Antibody Fv variants against gamma-butyrobetaine hydroxylase-like N-terminal domain-containing protein

The target was gamma-butyrobetaine hydroxylase-like N-terminal domain-containing protein (residues unprefixed): MRIPTAIKLHKASKTLELEYGSDERHVLSAEFLRVHSPSAEVQGHGNPVLQTGKLNVGLEQIEPAGQYALKLTFSDGHDSGLFTWDYLERLALNRQALWEDYLEALKKAGKSRDPDESVVKLML

The starting Fv (heavy chain H: and light chain L:, each numbered sequentially) was: VH: QVQLQESGAGLVKPSETLSLTCGVAGGSISIGFSSWIRQPPGKGLEWIGEILNARLTSYNPSLKSRVTISVDTSKSQFSLKLSSVTAADTAVYYCARTKVTEEPILGFAYWGQGTLVTVSS VL: DIQMTQSPSILSASVGDRVTITCRASQSIGSNLAWYQQKPGKAPTLVIYDASKLQSGVPSRFSGTESGTEFTLTISSLQPDDFATYYCQQYFDNPLTFGQGTKLEIK

However plausible, all structures and binding effects here were computed, not measured.

Mutant 1. It was through H:Phe33Asp that the starting design was modified, and its predicted affinity fell sharply. The CDR-H1 phenylalanine had lain against target Pro64, Gln67 and the helix residue Trp85; with aspartate there, the Fv could not be placed reliably. A short, charged side chain was probably a poor replacement for a ring covering proline and tryptophan. The starting design remained the incumbent.

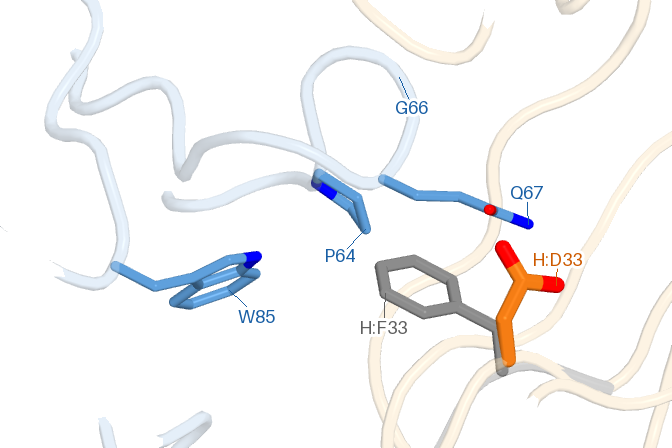
H:Phe33Asp with target Pro64, Gly66, Gln67 and Trp85, showing the old side chain in gray, the new one in orange and the target residues in blue. Throughout, dashed lines are the polar contacts of just the one model drawn; a bond that most other predictions lack is treated as absent in the text.

Mutant 2. H:Thr57Asn, H:Gly107Leu and L:Tyr91Asp were evaluated together, giving a far looser predicted binder than the incumbent. H:Gly107 in CDR-H3 and L:Tyr91 in CDR-L3 had hydrogen-bonded through their backbones to target Gln67, with the tyrosine also packing against it, while H:Thr57 had only grazed Pro64. No dependable complex emerged. Disruption around Gln67 seemed the likeliest cause, although the substitutions could not be separated.

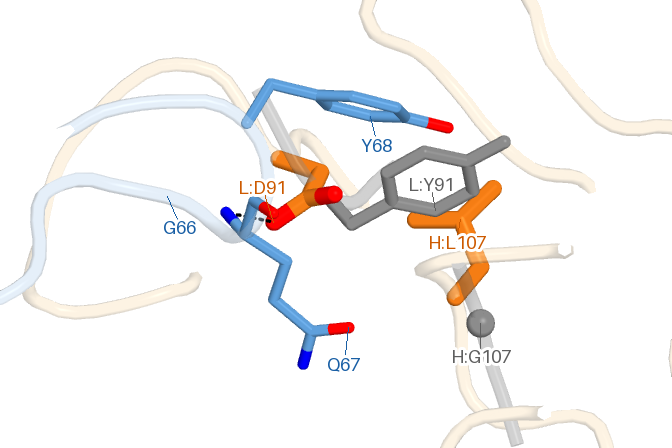
L:Tyr91Asp and H:Gly107Leu beside target Gly66, Gln67 and Tyr68.

Mutant 3. Set against the incumbent, H:Asn53Glu came out far worse in predicted binding. This CDR-H2 asparagine had made a hydrogen bond to the backbone of target Pro4, and the mutant had no well-defined binding mode. An amide can donate to a backbone carbonyl, whereas the longer, charged glutamate cannot, which may explain the loss.

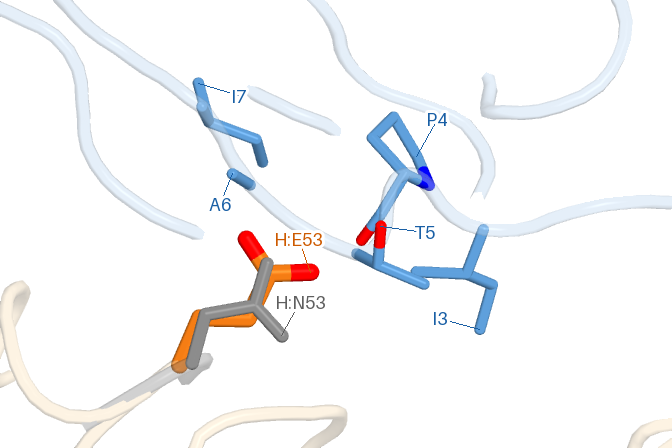
H:Asn53Glu alongside the target segment from Ile3 to Ile7.

Mutant 4. Once H:Ser58Thr was in place, the Fv was predicted to bind more tightly. Serine and threonine alike just brushed target Pro64 from CDR-H2. Elsewhere, H:Leu56 lost its packing on Ile7 and L:Asn94 its packing on Ala65, so the contacts did not account for the gain. This mutant became the incumbent.

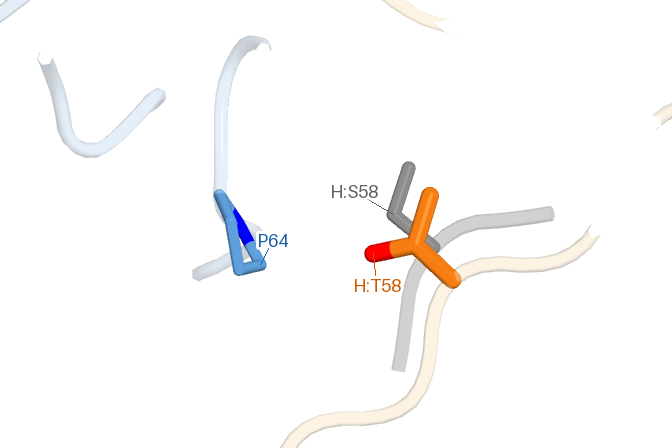
H:Ser58Thr next to target Pro64.

Mutant 5. In terms of predicted binding, the mutant carrying H:Ile31Thr, H:Gly107His and L:Phe92Gln was severely impaired. In the incumbent, H:Ile31 rested on the target strand at Thr5, the H:Gly107 backbone bonded to Gln67, and L:Phe92 lay against Tyr68. The mutant's position on the target was uncertain. Making hydrophobic contact residues polar and putting a ring in place of glycine could each have contributed.

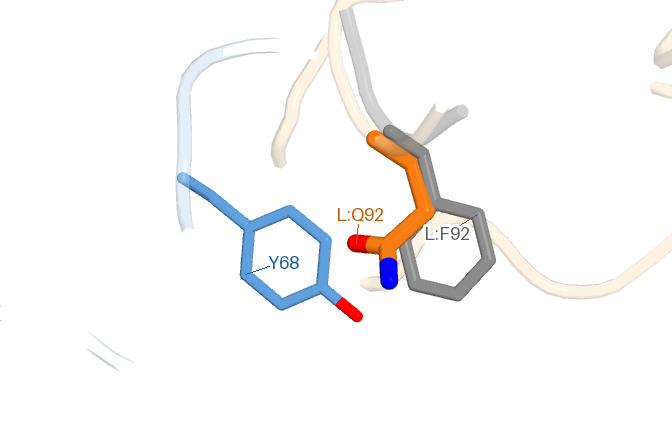
L:Phe92Gln, one of this mutant's substitutions, with target Tyr68.

Mutant 6. The Fv was modified through H:Pro104Tyr, and its computed affinity fell. The CDR-H3 proline had packed against target Met1, which the tyrosine scarcely reached. H:Thr98 gained packing and a hydrogen bond with Gln67, and H:Val100 met Ile3, but H:Leu106 came off Gln67 and Tyr68, and H:Gly107 lost its backbone bond to Gln67. Such widespread changes suggested that the rigid proline had helped set the shape of the loop.

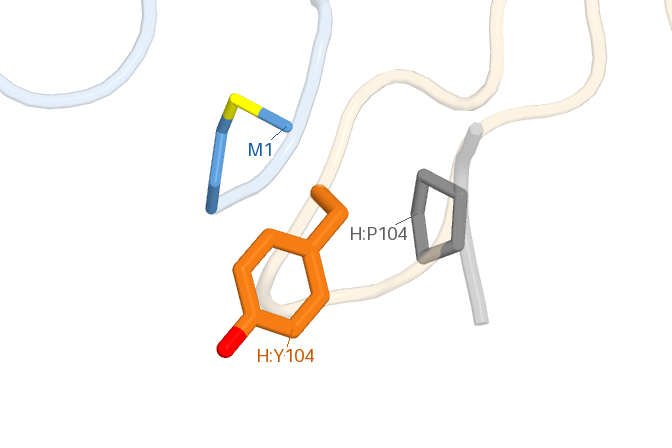
H:Pro104Tyr near target Met1.

Mutant 7. Under evaluation were H:Thr58Ser, H:Thr98Ile and H:Gly107Thr, and the result was modelled as a much looser binder than the incumbent. H:Ser58 had no lasting contact with the target. H:Ile98 packed against Gln67, which the threonine had only skimmed, but H:Thr107 lacked the glycine's backbone bond to it. Gln67 also lost its hydrogen bonds with H:Glu50 and L:Tyr91 and its packing with H:Leu106. New contacts from H:Phe33 and H:Leu106 to Trp85 apparently could not make up for the polar network around the glutamine.

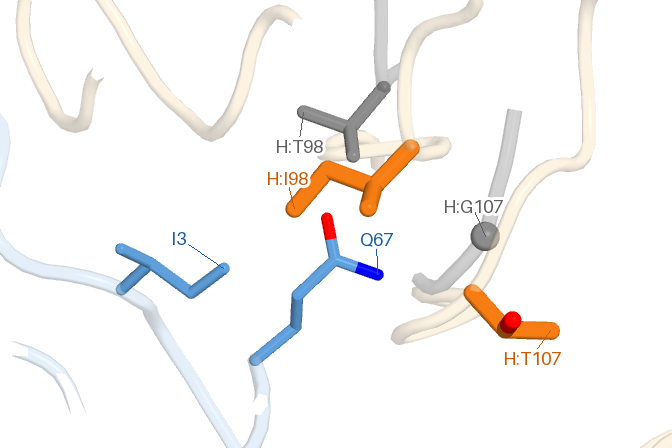
H:Thr98Ile and H:Gly107Thr with target Ile3 and Gln67.

Mutant 8. For H:Glu50His, H:Leu106Asn and H:Gly107Leu together, predicted binding was far worse than the incumbent's. Each original residue had engaged target Gln67: H:Glu50 and the H:Gly107 backbone by hydrogen bonding, and H:Leu106 by packing that extended to Met1 and Tyr68. No trustworthy bound arrangement was found, plausibly because the glutamine's polar partners and nonpolar cover were altered at once.

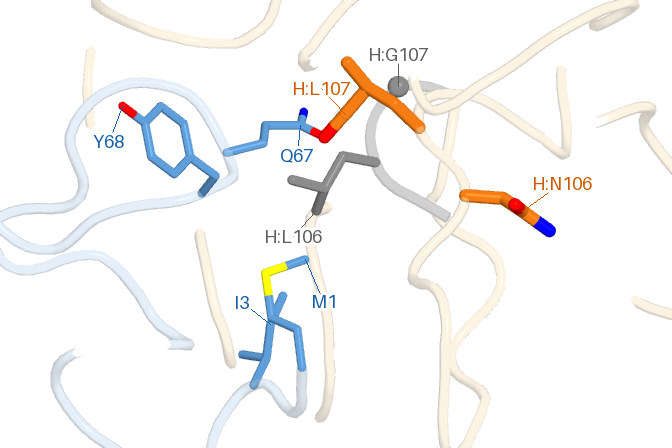
H:Leu106Asn and H:Gly107Leu among target Met1, Ile3, Gln67 and Tyr68.

Mutant 9. Once H:Phe33Leu, H:Glu50Arg and L:Leu96Lys were introduced, the Fv was expected to bind far more loosely. H:Phe33 had covered target Pro64 and Gln67, H:Glu50 had hydrogen-bonded to Gln67, and L:Leu96 had sat against Gly66 and Gln67. The mutant did not settle convincingly on the target. Long, positively charged side chains were probably hard to bury beside this loop, though losing the aromatic ring may also have mattered.

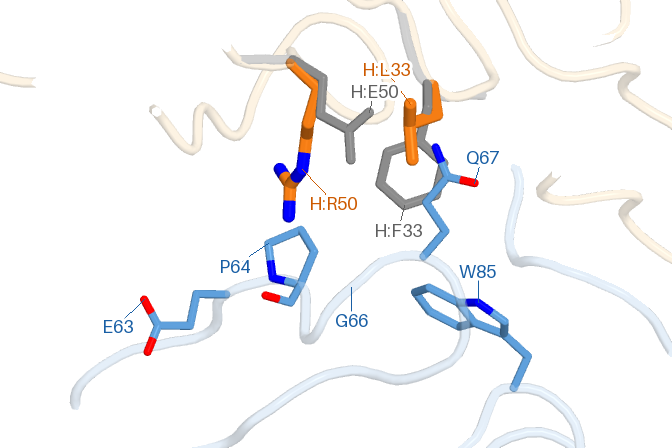
H:Phe33Leu and H:Glu50Arg with target Glu63, Pro64, Gly66, Gln67 and Trp85.

Mutant 10. As to predicted binding, the single mutant L:Phe92Gln was impaired. The CDR-L3 phenylalanine had packed against target Tyr68; glutamine still did so and added a hydrogen bond to it. A polar bond that must compete with water may have been worth less than contact between aromatic rings. The H:Ser58Thr design remained the incumbent.

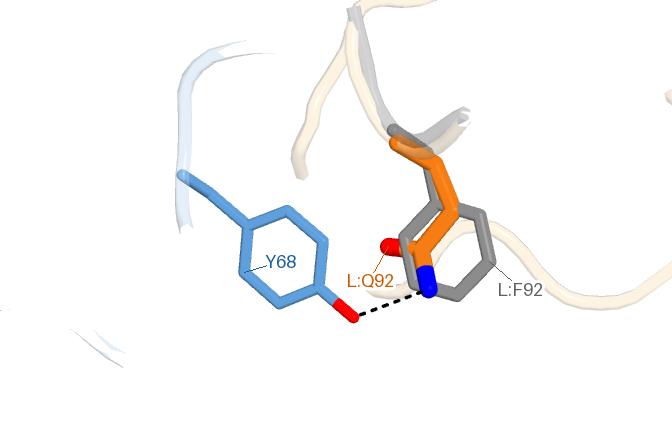
L:Phe92Gln beside target Tyr68.

Mutant 11. It was through H:Thr58Ser, H:Gly107Thr and L:Asn32Ala that the Fv was altered, and its modelled affinity dropped. H:Ser58 still grazed target Pro64, and L:Ala32 in CDR-L1 kept the packing on Tyr68. H:Thr107, however, retained only a glancing contact with Gln67 in place of the backbone bond, and H:Leu106 shifted from Gln67 to Ile3. Although H:Phe108 now met Gln67 and H:Phe33 met Trp85, added packing again seemed insufficient. Reversing the favorable substitution at H:Thr58 may have contributed too.

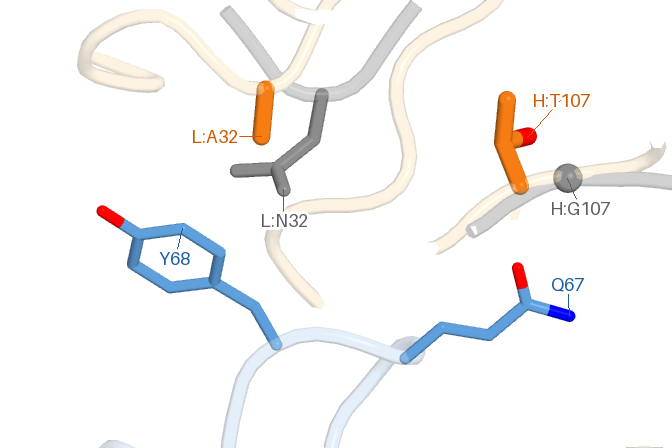
L:Asn32Ala and H:Gly107Thr near target Gln67 and Tyr68.

Mutant 12. It was H:Gly107Ser alone that was evaluated, and it gave a far looser predicted binder than the incumbent. Where the glycine backbone had bonded to target Gln67, no reliable interface could now be assigned. This isolated the importance of the glycine. Bulk alone was an unlikely explanation, since the mutants with the larger threonine had kept a defined complex. More probably, glycine allowed a backbone conformation or close approach that other residues disfavored.

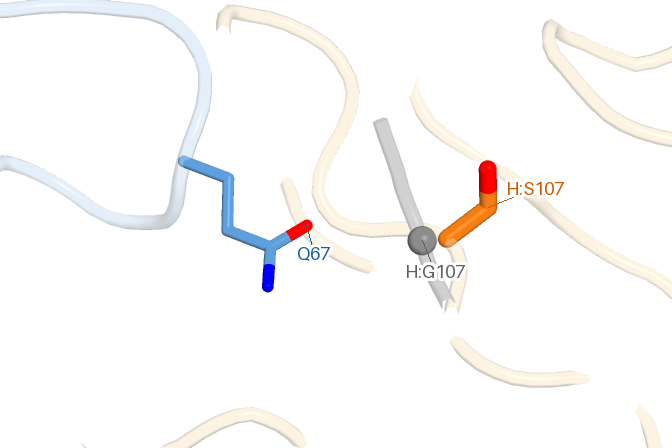
H:Gly107Ser next to target Gln67.

Mutant 13. Compared with the incumbent, H:Arg55Ser came out better in predicted binding. The CDR-H2 arginine had made only marginal contact with target Ile7 and Lys8, and serine made none that persisted. Removing a long, positive side chain near a lysine may have relieved repulsion at little cost in packing. This mutant, which retained H:Ser58Thr, became the incumbent.

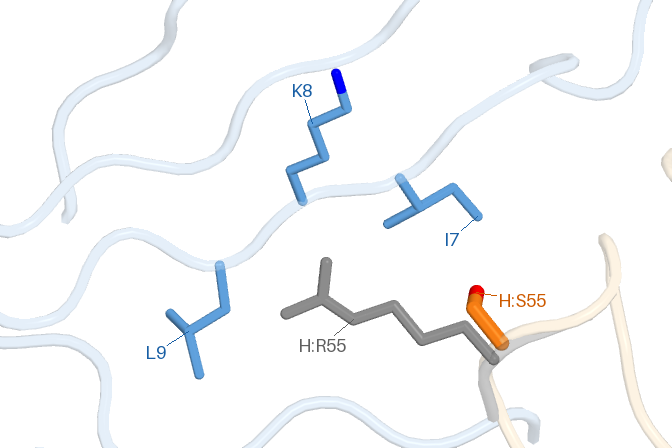
H:Arg55Ser with target Ile7, Lys8 and Leu9.

Mutant 14. Binding-wise, the combination of H:Asn53Asp, H:Leu56Tyr and H:Thr58Ile was predicted to be greatly impaired. H:Asn53 had bonded to the target Pro4 backbone and leaned on Thr5, H:Leu56 had nestled among Ile7, Ile62 and Pro64, and H:Thr58 had lightly touched Pro64. The mutant's binding mode was unresolved. Aspartate, like glutamate earlier, lacked the amide donor, and tyrosine may have been too large for the leucine's hydrophobic patch, but neither effect was isolated.

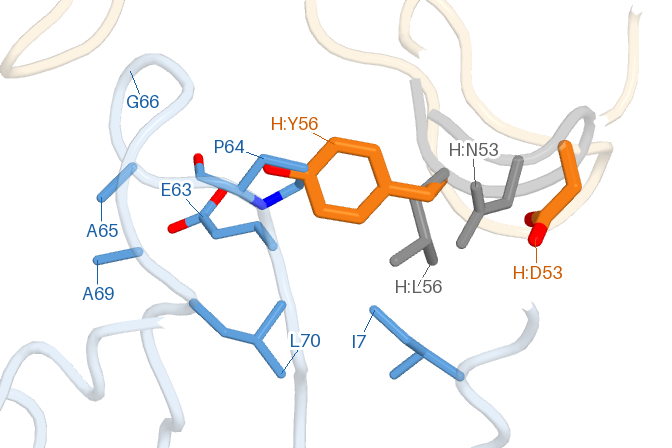
H:Leu56Tyr and H:Asn53Asp with target residues including Ile7, Pro64 and Leu70.

Mutant 15. The Fv was changed through L:Asn94Thr, and its predicted affinity held about steady. The CDR-L3 asparagine had hydrogen-bonded to the target backbone at Pro64 and Gly66, whereas threonine kept only the bond to Gly66. The link to Pro64 therefore appeared dispensable, at least with another small polar residue here. The substitution was not carried forward.

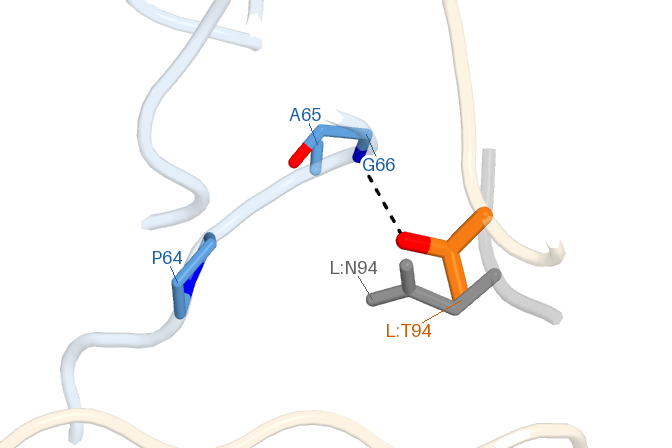
L:Asn94Thr alongside target Pro64, Ala65 and Gly66.

Mutant 16. H:Ile31Val was evaluated, and the result was computed to be about as tight a binder as the incumbent. Either side chain packed from CDR-H1 against target Thr5. Both are hydrophobic and beta-branched, and the extra carbon of isoleucine seemed to add little. The incumbent was kept.

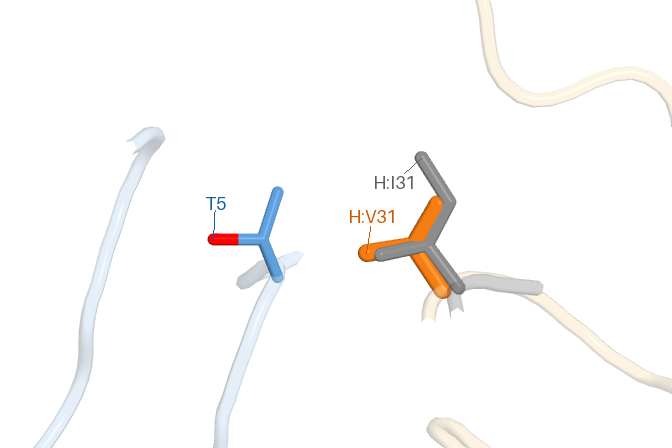
H:Ile31Val beside target Thr5.

Mutant 17. Against the incumbent, the set of H:Ile29Val, H:Thr101Gly and L:Phe92Tyr was predicted to bind better. Neither heavy-chain position had a sustained target contact before or after, and L:Tyr92 packed against Tyr68 as the phenylalanine had. Keeping a ring there was consistent with the poorer showing of glutamine, but the contacts did not explain the gain, and no single substitution could be credited. All three were carried forward.

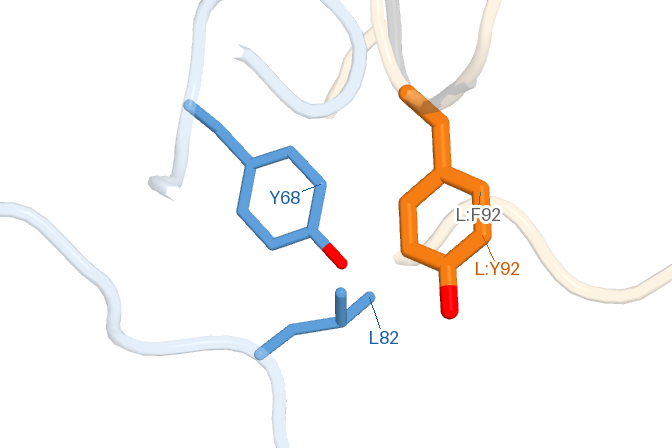
L:Phe92Tyr with target Tyr68 and Leu82.

Mutant 17 was the best design overall and was predicted to bind far better than the start. It combined H:Ile29Val, H:Arg55Ser, H:Ser58Thr, H:Thr101Gly and L:Phe92Tyr, and its interface was modelled with confidence.

Its sequence was: VH: QVQLQESGAGLVKPSETLSLTCGVAGGSVSIGFSSWIRQPPGKGLEWIGEILNASLTTYNPSLKSRVTISVDTSKSQFSLKLSSVTAADTAVYYCARTKVGEEPILGFAYWGQGTLVTVSS VL: DIQMTQSPSILSASVGDRVTITCRASQSIGSNLAWYQQKPGKAPTLVIYDASKLQSGVPSRFSGTESGTEFTLTISSLQPDDFATYYCQQYYDNPLTFGQGTKLEIK

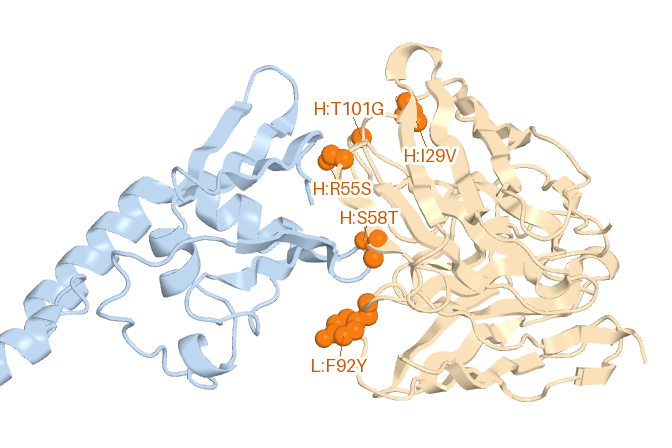
The whole final complex, with the target in pale blue, the Fv in pale orange and the side chains that differ from the start as orange spheres.

Above all, the predictions favored an intact grip on the target loop around Gln67. That meant hydrogen bonds from H:Glu50 and the backbones of H:Gly107 and L:Tyr91, surrounded by hydrophobic packing from H:Phe33, H:Leu106 and L:Leu96. Nearby, they favored proline at H:104 against Met1 and an aromatic ring at L:92 against Tyr68, while either asparagine or threonine served at L:94. Along the target's N-terminal segment, they favored the neutral amide of H:Asn53 at the Pro4 backbone and accepted isoleucine or valine at H:31. H:Leu52 and H:Leu56 covered the nonpolar surface formed by Ile7, Ile62, Pro64 and Trp85, though neither was varied alone. At the rim, serine was preferred to arginine at H:55, and threonine to serine at H:58.

The changes to avoid, by these predictions, were replacing H:Gly107, putting an acidic residue at H:33 or H:53 and, on the evidence of combined substitutions only, bringing new charges around Gln67. Extra contacts did not by themselves signal tighter predicted binding, and the mutants that improved left the hydrogen bonds to Gln67 undisturbed.